# Recognition of a BolA/IbaG protein by a nanobody

The target was a BolA/IbaG family protein of iron-sulfur metabolism from Gammaproteobacteria. Its site was formed by helices and adjoining loops, with hydrophobic side chains lying among asparagines, serines and lysines.

Target sequence: MNKEHIQTIIQNALSDARLEFIGDDCNLQLRIISDSFEGMPMVKRHKIILNMLSESFQSGELHALSLKTQTKAENS

Starting nanobody (VHH, 113 residues): QVQLQESGGGLVQPGGSLRLSCAASGTGSLSILAGWYRQAPGKERELVASIDTFQDPVYAESVEGRFTISRDNVKNTLYLQMNSLKPEDTAMYYCRDFKTNSWGQGTQVTVSS

Predicted starting complex, target first:
């Protein structure tokens, strides 16, 4: 897994995203903090993120992913 | 820097249709992720639909099946086709470019008999 590549994909779409990678390729948890998630239910936040990473799943760079998405206010 | 201009709002009867457009201009183009939000009086702004540069849409549950988001990367324009409009769809509709965190000024959609 190339963490810099995943971070670039997400940050190119979400201007203020802060990413935290927890675990390894088989048990990756990705925590994303961005105010871009305001006005979005969690299910829609996750779908948007997974759509952006679809090529990474197809290439095998990512095998499994658990998402935690928060706004800055939710992160307090 | 991208500047966003919405158009296509108006007054329509229930069951009617409208097509919103969002033209991006300035020194930039629409980024990888763009979308439509709406805000009804007394409510918080909520995501209506988003679409990425690969044409992968995400819709709010309340509009799925009735609204269609699309983007023309050549014309640098974002669209929202709104069908089967309901009074609950009445709101100010805003275009957003997520990378630059740019918003348009909004276009009013009013669904009233």

All structures and binding outcomes described here were predicted by computation, and none was measured. Numbering runs sequentially along each chain rather than by an antibody scheme, and residues belong to the nanobody unless assigned to the target.

At the outset, CDR1 lay against target N12, A13 and I48, and CDR2 followed the target helix bearing K44, K47, I48 and N51. CDR3 met target residues 12 to 15, S36 and M40. In the framework, L47 made a backbone hydrogen bond with target G39, and E64 formed a salt bridge with target K44. Each mutant was compared with its parent sequence, the best design up to that point.

## CDR1 and the edge of CDR2

The first mutant combined L33I in CDR1 with D56W in CDR2. L33 had rested on target I48, and D56 on target N51. The predicted effect on affinity was detrimental. No reliable binding geometry emerged, and either the altered branching of isoleucine or the bulk of tryptophan could have been responsible.

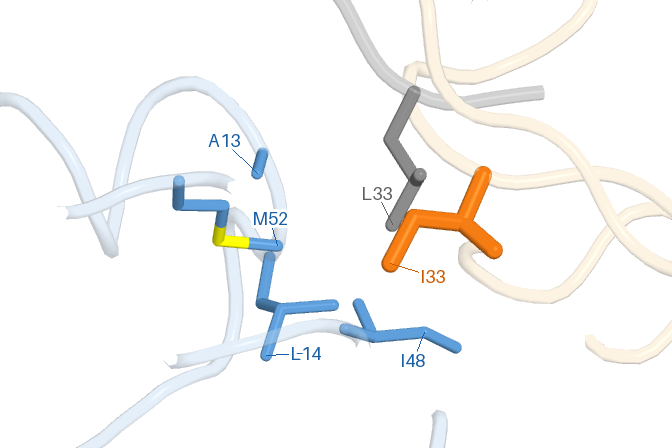
L33I is shown with the old side chain in gray, the new one in orange, and target A13, L14, I48 and M52 in blue. Only one of the repeated predictions is pictured each time, with dashes for its possible hydrogen bonds; the text counts only contacts that most of the models share.

P57V replaced a CDR2 proline that only grazed target K47 and N51. In the model, this mutant behaved as a binder equivalent to the parent sequence, and it was not retained. Valine made the same marginal contacts, suggesting that the proline ring was dispensable.

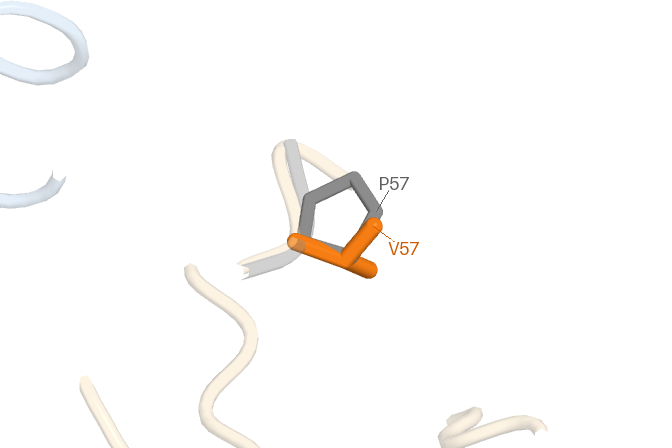
P57V is shown with no target residue near enough to be drawn.

L33F and F54L were made together. L33 had lain on target I48, while F54 in CDR2 had just brushed target E55. With these substitutions, recognition of the target was expected to deteriorate. The nanobody could not be placed with confidence. An aromatic ring may have fitted poorly at position 33, although the loss of one at position 54 could also have mattered.

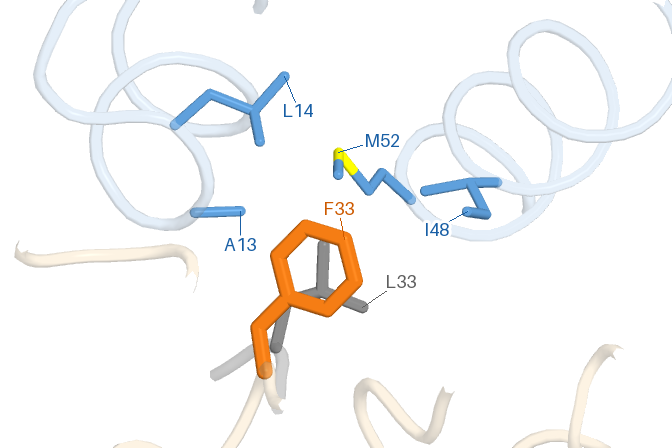
L33F is shown beside target A13, L14, I48 and M52.

D56N converted the carboxylate lying against target N51 into an amide. According to the prediction, it probably improved binding, and the mutant became the parent sequence. N56 still rested on target N51, while K99 in CDR3 lost its backbone hydrogen bond with target A13. These contacts did not explain the gain, though a neutral amide generally costs less to withdraw from water than a charged group.

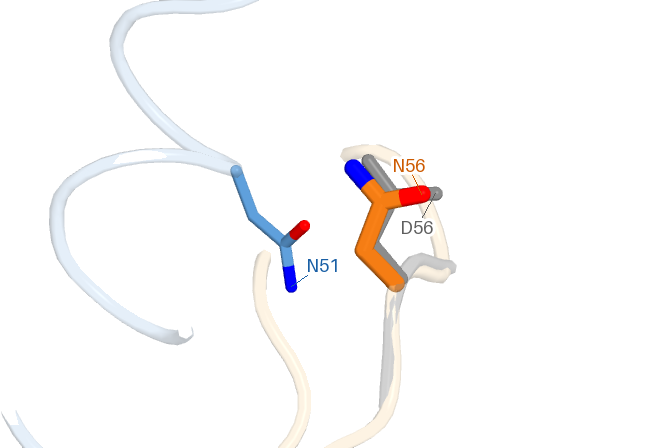
D56N is shown next to target N51.

## The hydrophobic contacts of CDR3 and CDR2

F98W enlarged the CDR3 ring that sat against target L14 and M40. With this substitution, the nanobody ended up binding far worse in the prediction. No dependable complex was obtained, and the likeliest reading was that an indole was too large for the space that held the phenyl ring.

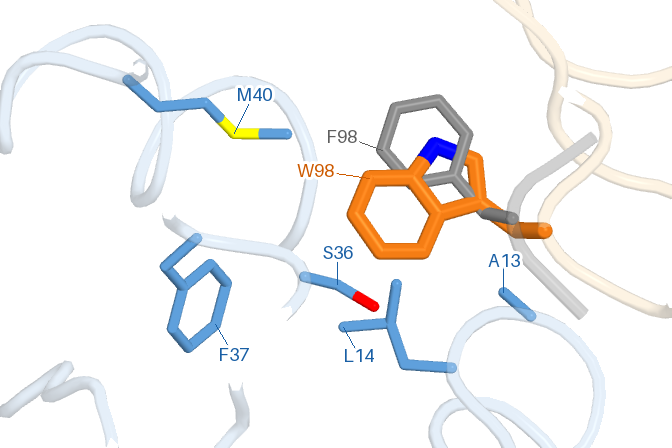
F98W is laid onto the parent's pose, with target A13, L14, S36, F37 and M40.

N56I and V58P altered two CDR2 contacts at once. N56 had touched target N51, and V58 had nestled among target K44, K47 and I48. Introduced into this nanobody, the pair was a large setback for predicted binding, and its position on the target became uncertain. Proline may have distorted the backbone, and isoleucine removed a polar partner for target N51, but the two effects could not be separated.

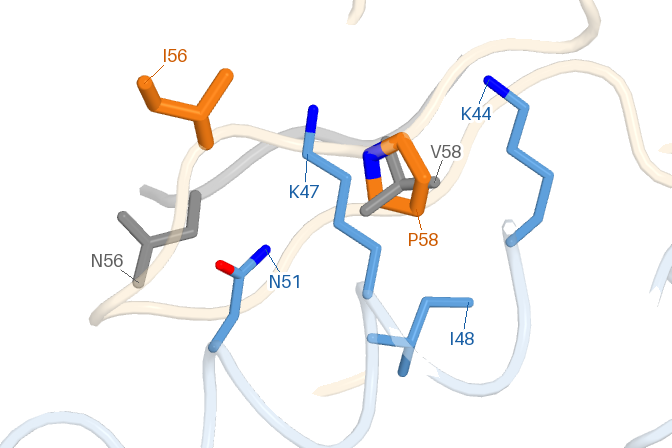
V58P and N56I are laid onto the parent's pose, with target K44, K47, I48 and N51.

## CDR2 along the target helix

P57T put a small polar residue in place of the proline that skimmed target K47 and N51. No effect on affinity was expected, and the parent sequence stood. Threonine touched the same residues just as lightly, consistent with a peripheral position. K99 regained its backbone hydrogen bond with target A13, without evident benefit.

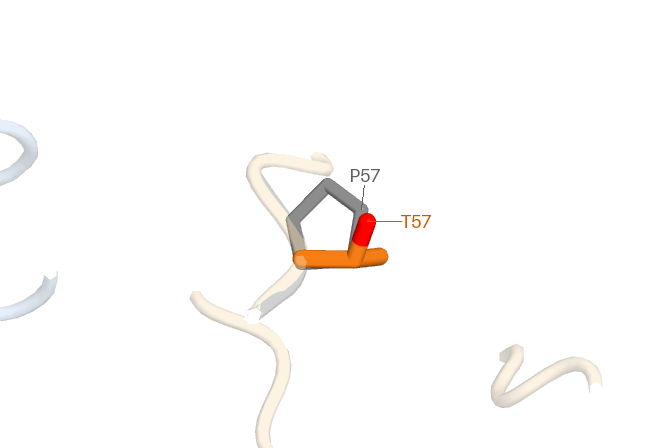
P57T is shown with no target residue within drawing range.

D52N neutralized a CDR2 aspartate that made only glancing contact with target N51 and M52. The mutant behaved in the model as a severely compromised binder. It had no trustworthy pose, so contacts offered no explanation. The exchange that had helped at position 56 evidently did not transfer to this one.

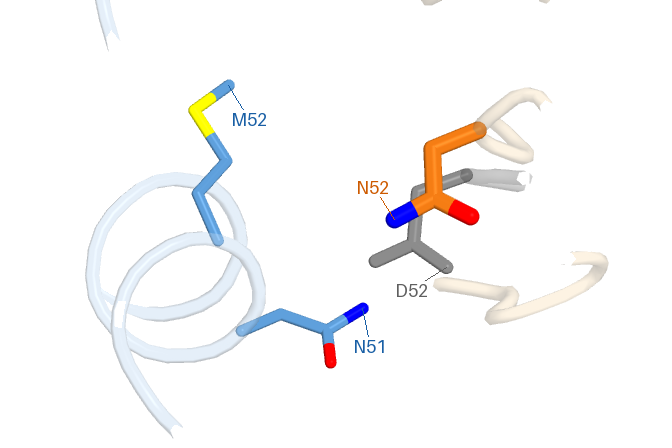
D52N is shown beside target N51 and M52.

D52Y replaced the same aspartate, at the fringe of target N51 and M52, with an aromatic residue. With this substitution, recognition of the target was predicted to improve, and Y52 joined N56 in the parent sequence. Tyrosine now packed against both target residues. Elsewhere, L33 gained contact with target A13, R96 in CDR3 settled against target S36, and K99 formed a hydrogen bond to target N12. Since asparagine had fared so badly, the benefit probably came from the ring's reach and its fit against methionine, rather than from loss of charge alone.

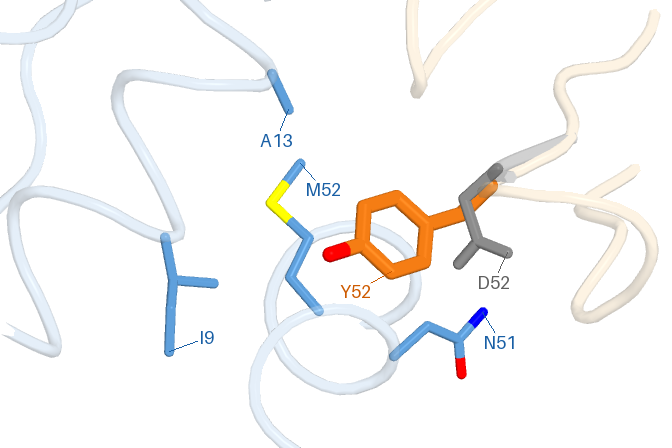
D52Y is shown with target I9, A13, N51 and M52.

S31G was paired with the reversion Y52D. S31 in CDR1 had no persistent target contact, whereas Y52 had covered target N51 and M52. The pair probably impaired binding, as computed. G31 made no lasting contact either, D52 merely grazed target N51, and the recent gains at L33, R96 and K99 disappeared. This pattern pointed to the missing tyrosine, although a contribution from glycine was not excluded.

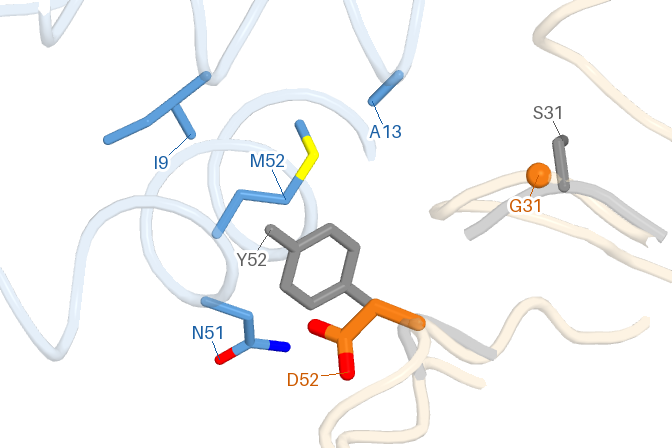
Y52D and S31G are shown with target I9, A13, N51 and M52.

S50F placed a large ring where a CDR2 serine had scarcely reached target I48. In this case the nanobody ended up with far worse predicted binding. F50 pressed against target M40, K44 and I48, but V58 lost its own contact with target I48. The ring apparently wedged into an area that was already well fitted, gaining hydrophobic contacts at a neighbor's expense.

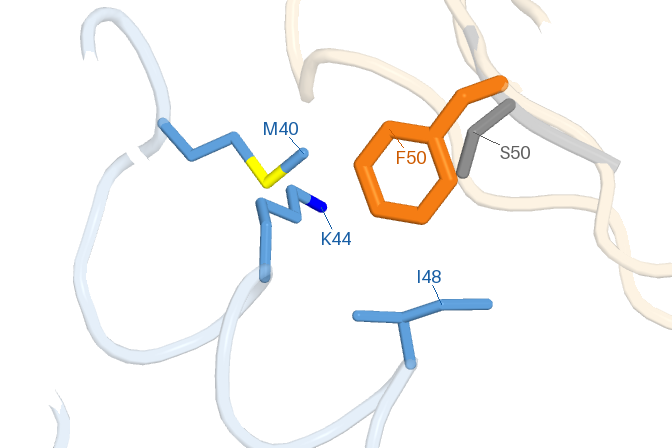
S50F is shown against target M40, K44 and I48.

## The surface around target L14, M40 and I48

P57Y was combined with F98I. P57 had lightly touched target K47, while F98 had lain against target L14, S36 and M40. Together, the substitutions were a major setback for modelled binding. No convincing complex was found. Isoleucine may have failed to fill the place of the flat ring, but the tyrosine could have shared the blame.

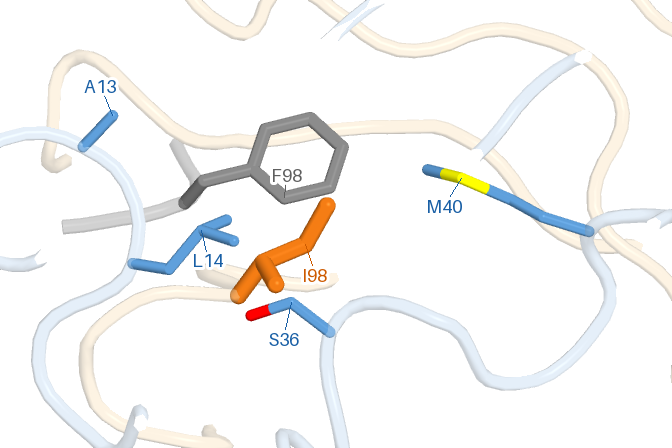
F98I is shown with target A13, L14, S36 and M40.

L33D and V58Y changed two residues that converged on target I48. L33 had also met target A13, and V58 target K44 and K47. The computed effect on affinity was strongly detrimental, and the mode of binding was unresolved. A carboxylate facing nonpolar surface and a bulky ring in place of a compact valine were both plausible causes.

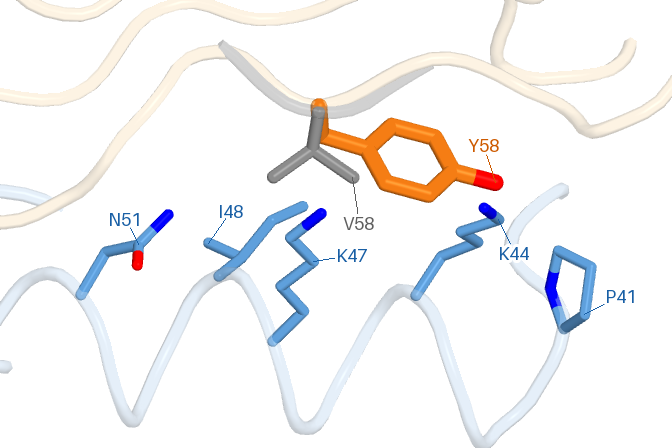
V58Y is laid onto the parent's pose, with target P41, K44, K47, I48 and N51.

S50G and P57Y replaced CDR2 residues in faint contact with target I48 and K47, respectively. This mutant behaved as a greatly compromised binder in the prediction, with no reliable placement. Such light contacts hardly accounted for the loss. Glycine might have loosened CDR2, or tyrosine might have been too large at position 57, as both mutants carrying it fared badly.

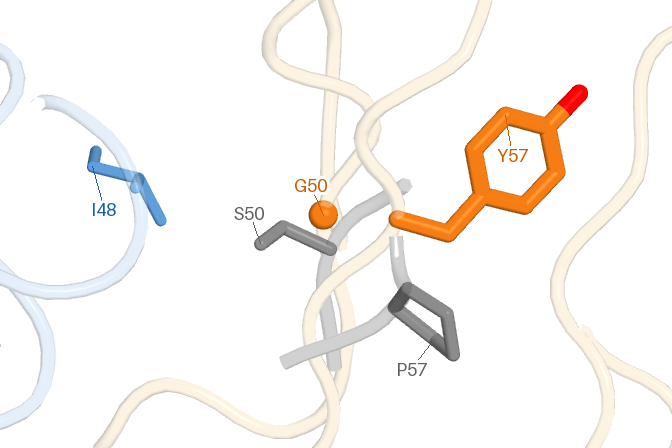
P57Y and S50G are shown with target I48.

## The flanks of the binding loops

A34V in CDR1 was made together with P57T. A34 had no sustained contact with the target, and P57 only brushed target K47. With both substitutions, recognition was expected to improve, and both entered the parent sequence. V34 still made no steady contact and T57 grazed target K47 and N51, so the interface did not explain the gain. P57T alone had been neutral in an earlier parent, which hinted that valine helped, perhaps by supporting the loop beside L33. However, A34V was never examined alone.

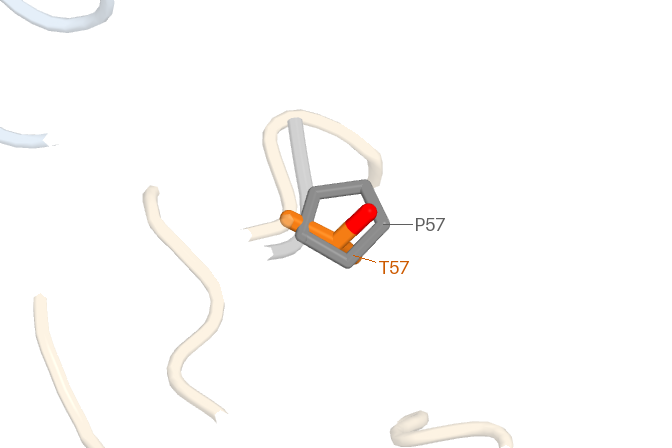
P57T is shown without target residues, none being close enough to draw.

R96K exchanged the CDR3 arginine that donated a hydrogen bond to the backbone of target S36. It probably made no difference to predicted binding, and arginine was kept. Lysine lacked that bond and made only slight contact with target S36, suggesting that the bond contributed little.

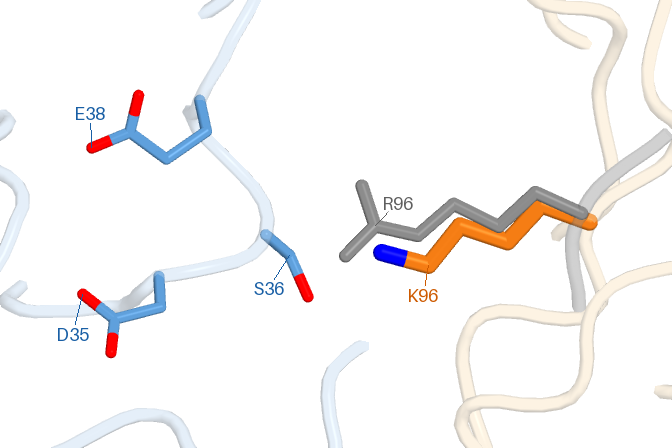
R96K is shown near target D35, S36 and E38.

## The interface as a whole

The best design carried A34V, D52Y, D56N and P57T. It was predicted to bind far better than the starting nanobody, and its interface was modelled with confidence.

Final sequence: QVQLQESGGGLVQPGGSLRLSCAASGTGSLSILVGWYRQAPGKERELVASIYTFQNTVYAESVEGRFTISRDNVKNTLYLQMNSLKPEDTAMYYCRDFKTNSWGQGTQVTVSS

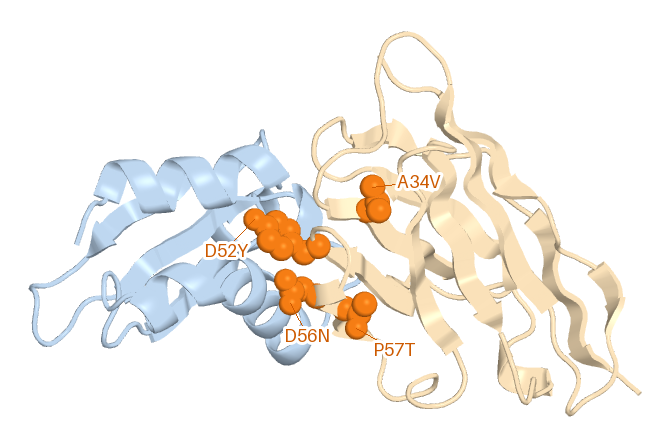
The final complex is shown with the target in pale blue, the nanobody in pale orange, and the side chains that differ from the start as orange spheres.

The predictions favored hydrophobic side chains of closely matched size: leucine at position 33 against target A13, L14 and I48, valine at 58 among target K44, K47 and I48, and phenylalanine at 98 against target L14, S36 and M40. The evidence for positions 33 and 58 came only from double mutants. Around these contacts, L47, Y59 and K99 made hydrogen bonds through their backbones, although none of them was varied.

The clearest predicted gains lay at target N51 and M52, where the models preferred tyrosine at position 52 and a neutral amide at 56. Position 57 accepted proline, valine or threonine, with threonine favored in combination with V34, and position 96 accepted arginine or lysine. The predictions argued against asparagine at 52 and, less certainly, against charge at 33, glycine at 50, tyrosine at 57, and proline or tyrosine at 58. They also disfavored extra bulk at positions 50 and 98. An added ring paid off at position 52, where it reached underused target surface without displacing an existing contact.